The binder, an antibody Fv, covers a patch of helices and connecting loops on the death domain of human Ankyrin-2, where charged and polar side chains lie alongside a few aromatic ones.

Target sequence: IEERLAYIADHLGFSWTELARELDFTEEQIHQIRIENPNSLQDQSHALLKYWLERDGKHATDTNLVECLTKINRMDIVHLMETNT

Starting binder: VH: QVQLVQSGAEVKKPGASVKVSCKASGYNANFGNINWVRQAPGQGLEWMGWIFPSLGRTDYAQKVQGRVTMTADTSTSTAYMDLRSLRSDDTAVYYCARPSDDYDIGGLAVWGQGTTVTVSS VL: DIVMTQTPLSLSVTPGQPASISCKSSQSLVDSDGNTYLYWYLQKPGQPPQLLIYEASNRFSGVPDRFSGSGSGTDFTLKISRVEAEDVGIYYCMQDLNKRATFGQGTKVEIK

Structure prediction before any mutation:
Amino acid sequence: IEERLAYIADHLGFSWTELARELDFTEEQIHQIRIENPNSLQDQSHALLKYWLERDGKHATDTNLVECLTKINRMDIVHLMETNT
Amino acid sequence: QVQLVQSGAEVKKPGASVKVSCKASGYNANFGNINWVRQAPGQGLEWMGWIFPSLGRTDYAQKVQGRVTMTADTSTSTAYMDLRSLRSDDTAVYYCARPSDDYDIGGLAVWGQGTTVTVSS
Amino acid sequence: DIVMTQTPLSLSVTPGQPASISCKSSQSLVDSDGNTYLYWYLQKPGQPPQLLIYEASNRFSGVPDRFSGSGSGTDFTLKISRVEAEDVGIYYCMQDLNKRATFGQGTKVEIK
Repeated sequence: IEERLAYIADHLGFSWTELARELDFTEEQIHQIRIENPNSLQDQSHALLKYWLERDGKHATDTNLVECLTKINRMDIVHLMETNT
Repeated sequence: QVQLVQSGAEVKKPGASVKVSCKASGYNANFGNINWVRQAPGQGLEWMGWIFPSLGRTDYAQKVQGRVTMTADTSTSTAYMDLRSLRSDDTAVYYCARPSDDYDIGGLAVWGQGTTVTVSS
Repeated sequence: DIVMTQTPLSLSVTPGQPASISCKSSQSLVDSDGNTYLYWYLQKPGQPPQLLIYEASNRFSGVPDRFSGSGSGTDFTLKISRVEAEDVGIYYCMQDLNKRATFGQGTKVEIK
């Protein structure tokens, strides 16, 4: 799962903050991720999904991720998840 | 494996506060949520809430909402549960617990030894 | 909150005989991915709880195979095929479907 999340993170770009809000991260937590990972959007996106997995564990499901990506209009990533299983 | 070691027993008067600590050690000590569960004498287990130490996110059980604050210090791998406005029915053993490092398992795989808190006048 | 109901609340078992504990939830513990968020714990006298079964039927590491879990949806069962003296204690089912855990009332198992 970590390898698949890394793949998804590579495609998020600026959308990682929108995804973070849908995954129930607060603005303060989003800010902390930015500060901890100042060098790139890719690093910030990878950190988001790492924290999501660490926070939610078994509850960090593909269905939840697909629902959140759909809500932020990233069906292109959802399609990539379906073809890269 | 991760181990959770809790602070010692506390005796308090009604109206006071208590702060129980839970230190994690071992490989991957900062993974996952630290949950707090209490058990009154002769009673069952009651979940109180969790904290995600890396980002400080919390979720509290309705019964203790407003009286509990859970915090963590990642530099010392220690979580804290502060319960305020103590009443005699807060007398219990307080446990910290966390999931396994294997995310597929879930639940509460690792438990601290428990901290007895006695609230009496 | 999801209510967890255990029966019986107490069992007295002759050593070597089987034991069975029921747990019923007020709503399904299965999510849209098919994960089941039902766990069994044993609390031996004077000890913290220890995880026995996760996802309704999977034994946690180090748990003897005389322990088995079964069930689906809202009805779950823990079975001990041959009760031993070390199995004495209080058994709890737990759910954490929405990350907010609730426990059954507990079932005390003792040797008669």

Every structure and outcome here reflects a computed view of the interface, not a laboratory measurement. Numbering is sequential along each chain. Binder residues are marked heavy or light, and all others belong to the target. Each mutant is made from and compared with the template, the best design so far.

Problem: What is the likely effect of heavy Gly32His, heavy Asn33Tyr and light Leu97Asn?

Solution: A large predicted loss in binding, so the template stays. In the template, heavy Asn33 hydrogen-bonds to the Arg55 backbone, heavy Gly32 grazes Glu54, and light Leu97 makes a backbone bond with His59. The mutant cannot be placed reliably, so crowding by the two new rings is only a guess.

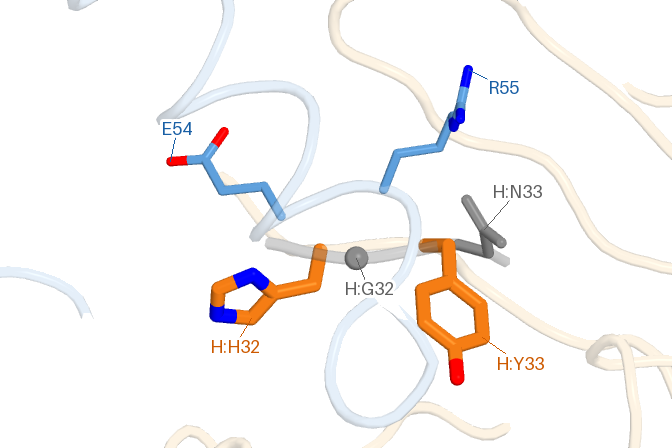
Heavy Asn33Tyr and Gly32His near Glu54 and Arg55, with old side chains gray, new ones orange and target residues blue. Dashes in these pictures mark polar contacts in a single prediction; the text counts only contacts that most of the models share.

Problem: How would heavy Asp104Glu and light Asp96Tyr change the interaction?

Solution: They are predicted to weaken it, and are dropped. Heavy Glu104 trades a backbone hydrogen bond to Lys58 for a salt bridge, and light Tyr96 adds packing against His59. However, heavy Tyr103 loses its backbone bond to Lys58, and light Asp33 its bond to the Thr63 backbone, perhaps outweighing the gains.

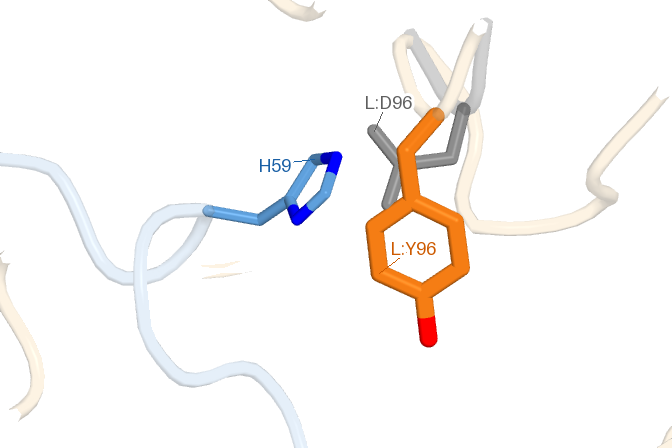
Light Asp96Tyr beside target His59.

Problem: Is binding lower or higher after heavy Leu55Gln, heavy Asp104Tyr and light Asp33Lys?

Solution: Lower, as modelled, so the template stands. Heavy Gln55 bonds to the Gln29 backbone but gives up leucine's contact with Gln32, and heavy Tyr104 loses the backbone bond to Lys58. Light Lys33 merely rests against Thr63, where aspartate hydrogen-bonded to both Thr61 and Thr63. Any of these losses could contribute.

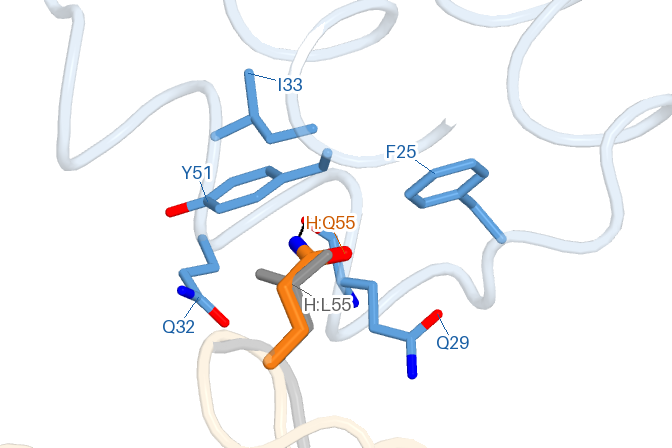
Heavy Leu55Gln among target Phe25, Gln29, Gln32, Ile33 and Tyr51.

Problem: What does light Leu97Phe do to recognition of the target?

Solution: Predicted recognition improves slightly, and this mutant becomes the template. Both residues bond to His59 through their backbone. Heavy Tyr103 meanwhile gains contact with Glu2 while losing Glu54, Gly57 and its backbone bond to Lys58. The contacts do not explain the gain.

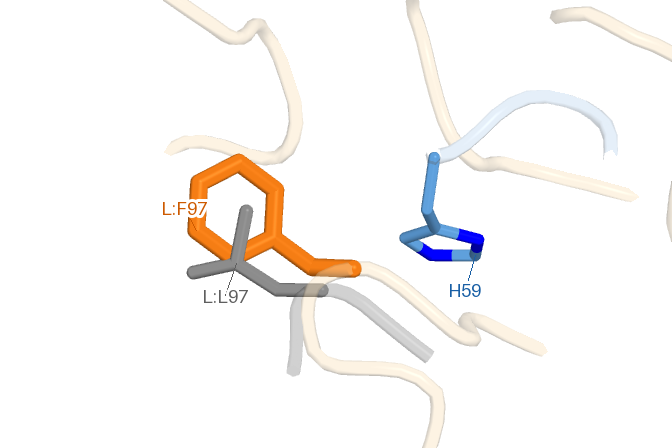
Light Leu97Phe beside target His59.

Problem: We need a binder at least as good as the template. Does combining heavy Arg57Gln, light Tyr37Phe and light Lys99Leu clear that bar?

Solution: Yes, it is predicted to surpass it, and all three are carried forward. Heavy Gln57 exchanges a salt bridge with Asp24 for hydrogen bonds to Gln29, Arg55 and the Asp24 backbone. Light Leu99 loses the Asp56 salt bridge but still lies against Asp56 and His59, and removes a positive charge near Arg55. Light Phe37 keeps its packing but loses a bond to the Lys58 backbone. Heavy Trp50 now meets Arg55, and heavy Leu55 reaches Ile33. Less repulsion around Arg55 is a plausible reason, though no replacement is isolated.

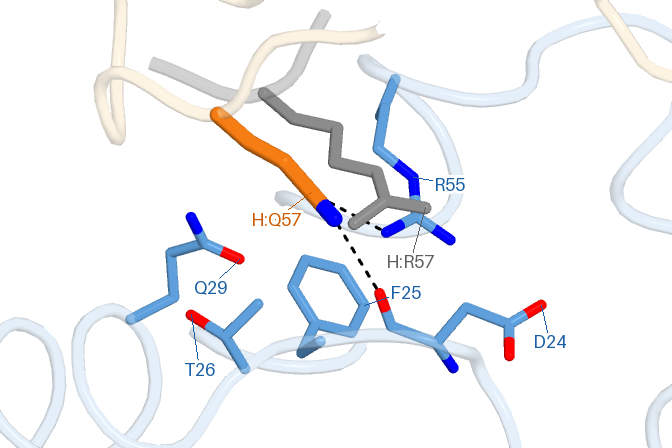
Heavy Arg57Gln with target Asp24, Phe25, Thr26, Gln29 and Arg55.

Problem: What is the likely effect of heavy Asn33Asp, Ser54Leu and Gln57His?

Solution: A large computed loss in binding, and none is kept. Heavy Asp33 loses the bond to the Arg55 backbone, possibly because aspartate lacks asparagine's hydrogen-bond donor. Heavy Leu54 still touches Tyr51 but loses the backbone bond to Gln32. Heavy His57 retains bonds to Gln29 and Arg55, but not Asp24.

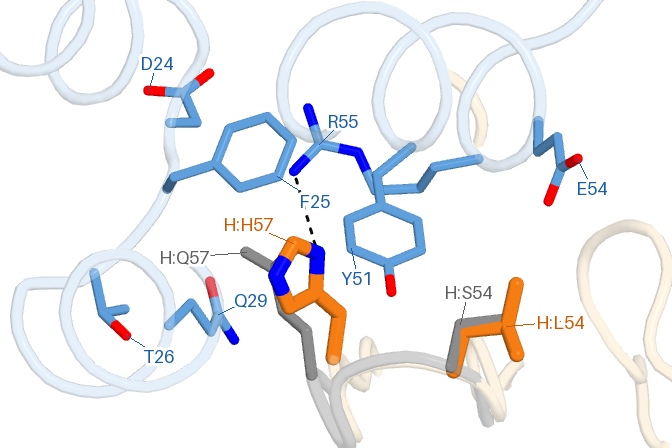
Heavy Gln57His and Ser54Leu with target residues including Asp24, Gln29, Tyr51 and Arg55.

Problem: How would heavy Phe31Gly change the interaction?

Solution: No real change is expected, and the template stays. The ring has no steady target contact in this template and glycine only brushes Glu54, so there seems little to lose.

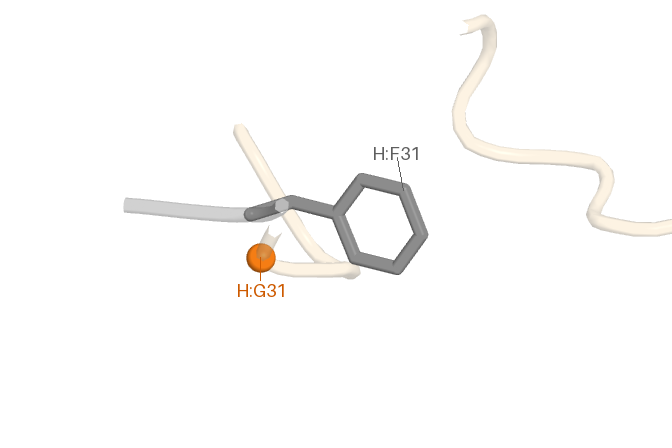
Heavy Phe31Gly, with no target residue close enough to draw.

Problem: Is binding lower or higher after heavy Pro53Leu?

Solution: Neither; predicted binding is essentially the same, and proline stays. Although its CDR-H2 neighbours touch the target, this position makes no lasting contact with either side chain.

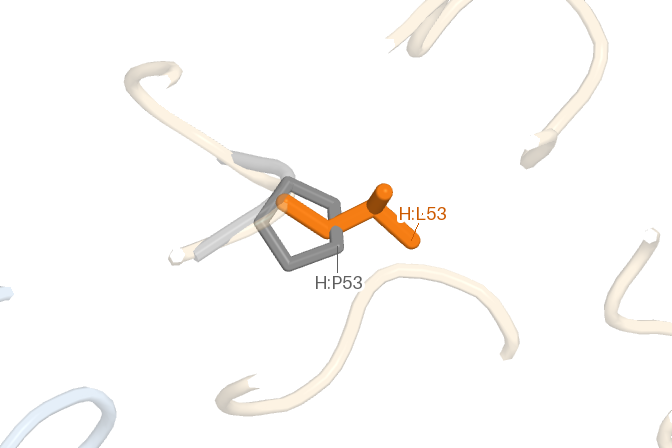
Heavy Pro53Leu, with no target residue within drawing range.

Problem: How do heavy Phe31Gly, Pro53Leu and Ser54Pro together affect recognition?

Solution: Modelled recognition looks essentially the same, leaving the template in place. The first two positions stay off the target. Heavy Pro54 preserves serine's Tyr51 packing and backbone bond to Gln32, suggesting that the hydroxyl is dispensable here.

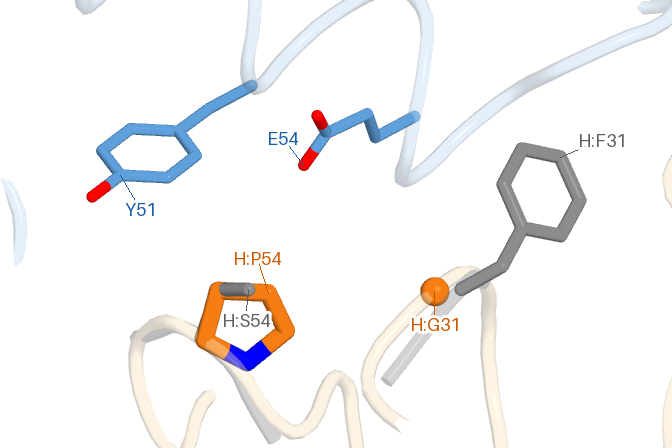
Heavy Ser54Pro and Phe31Gly with target Tyr51 and Glu54.

Problem: Is the mutant with light Asp33Asn and Asn35Tyr at least as good as the template?

Solution: Yes, it is predicted to match it, but does not replace it. Light Asn33 keeps the bonds to Thr61 and Thr63, so these hydroxyls apparently need no charged partner. Light Tyr35 leans on Lys58 as asparagine did, while that lysine's salt bridge switches from light Glu55 to heavy Asp104.

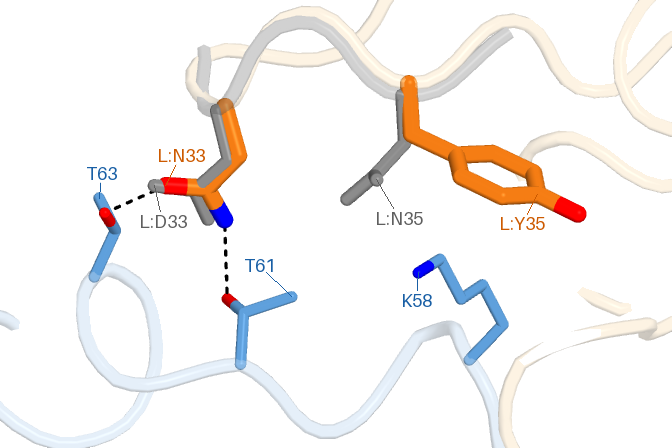
Light Asp33Asn and Asn35Tyr with target Lys58, Thr61 and Thr63.

Problem: What is the likely effect of heavy Asn33Trp, light Asn35Gln and light Leu99Tyr?

Solution: A large predicted loss in binding, so the template remains. Light Gln35 adds a hydrogen bond to the Lys58 backbone, and light Tyr99 adds one to Asp56. But bulky heavy Trp33 loses the Arg55 backbone bond, heavy Trp50 leaves Arg55, and heavy Leu55 leaves Gln32 and Ile33. The heavy-chain disruption may dominate.

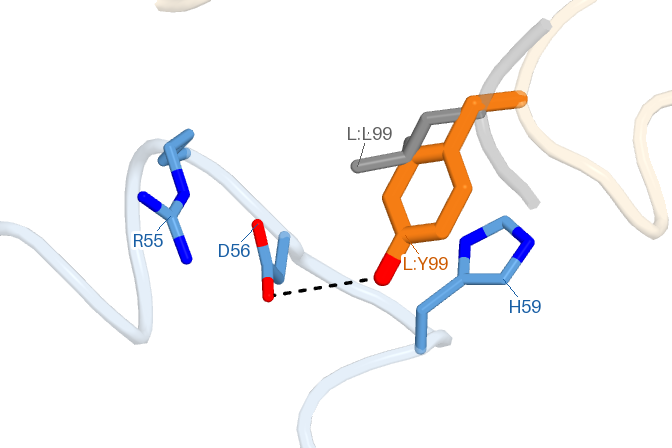
Light Leu99Tyr with target Arg55, Asp56 and His59.

Problem: How would light Phe37Tyr change the interaction?

Solution: It is predicted to leave it about the same, so phenylalanine stays. Either ring lies against Lys58 and His59, and the restored hydroxyl makes no bond to the target. This suggests that the earlier three-replacement gain owed more to heavy Arg57Gln, light Lys99Leu or both.

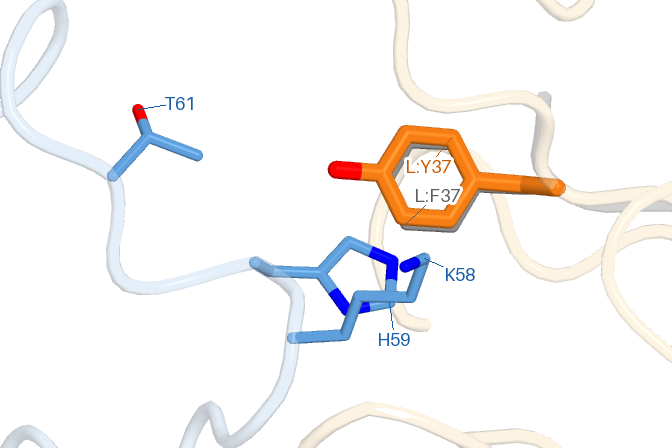
Light Phe37Tyr with target Lys58, His59 and Thr61.

Problem: Is binding lower or higher after heavy Phe52Tyr, heavy Ile105Asn and light Asp33Gln?

Solution: Much lower in the prediction, and the mutant is dropped. Heavy Tyr52 keeps its packing and adds a bond to Glu54, while heavy Asn105 loses a glancing contact with Lys58. The longer light Gln33 bonds to Thr61 and the Asp62 backbone, leaving Thr63 to light Ser32. Heavy Leu55 loses Ile33. These shifts do not clearly explain so large a fall.

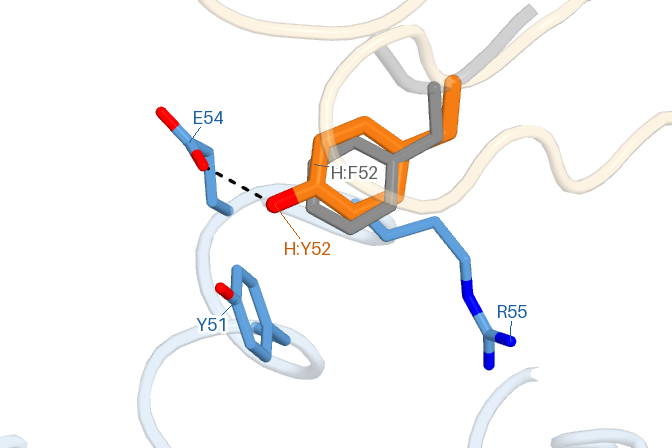
Heavy Phe52Tyr with target Tyr51, Glu54 and Arg55.

Problem: What do heavy Phe31Gly and Tyr103Asp do to recognition?

Solution: Predicted recognition improves slightly, and both are kept. Heavy Asp103 gives up tyrosine's packing against Leu53 and only skims Lys58, while heavy Ser54 gains a hydrogen bond to Glu54. Heavy Gly31 has no steady contact and was neutral alone, which points to the aspartate or the pairing. A negative charge near Lys58 may help, though no salt bridge appears.

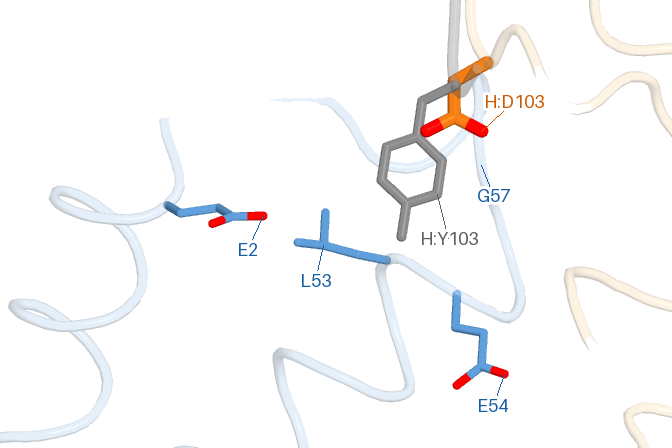
Heavy Tyr103Asp with target Glu2, Leu53, Glu54 and Gly57.

This mutant is the best overall, with a confidently modelled interface and a far better prediction than the start. It carries heavy Phe31Gly, Arg57Gln and Tyr103Asp, and light Tyr37Phe, Leu97Phe and Lys99Leu.

Final binder: VH: QVQLVQSGAEVKKPGASVKVSCKASGYNANGGNINWVRQAPGQGLEWMGWIFPSLGQTDYAQKVQGRVTMTADTSTSTAYMDLRSLRSDDTAVYYCARPSDDDDIGGLAVWGQGTTVTVSS VL: DIVMTQTPLSLSVTPGQPASISCKSSQSLVDSDGNTFLYWYLQKPGQPPQLLIYEASNRFSGVPDRFSGSGSGTDFTLKISRVEAEDVGIYYCMQDFNLRATFGQGTKVEIK

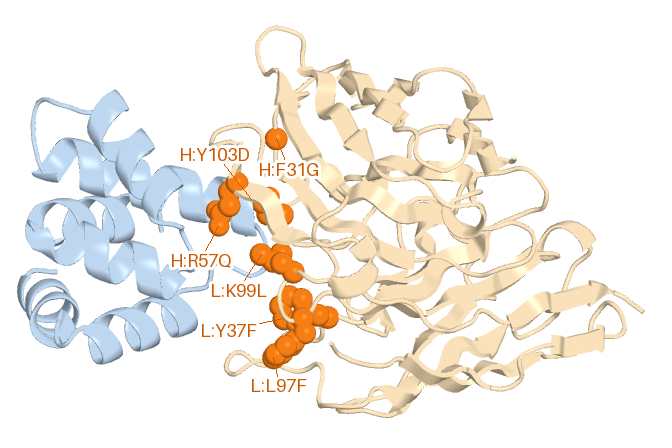
The final complex, with the target pale blue, the binder pale orange and side chains that differ from the start as orange spheres.

On the heavy chain, the predictions favor a hydrophobic CDR-H2 patch, with heavy Trp50 against Arg55, heavy Phe52 over Tyr51, Glu54 and Arg55, and heavy Leu55 among Phe25, Gln29, Gln32, Ile33 and Tyr51. Beside it, neutral amides at heavy 33 and 57 bond to the target backbone. Every mutant replacing heavy Asn33 fares far worse, although each carries other replacements too.

On the light chain, they favor aspartate or asparagine at light 33 for Thr61 and Thr63, an aromatic ring at light 37 against Lys58 and His59, and uncharged leucine at light 99. Light Glu55 pairs with Lys58, and the backbones of light 96 and 97 hold His59.

Heavy 31 and 53 tolerate the replacements tried. The predictions suggest avoiding positive charge near Arg55, long side chains at light 33, and new side-chain contacts bought at the cost of the hydrogen bond to the Arg55 backbone.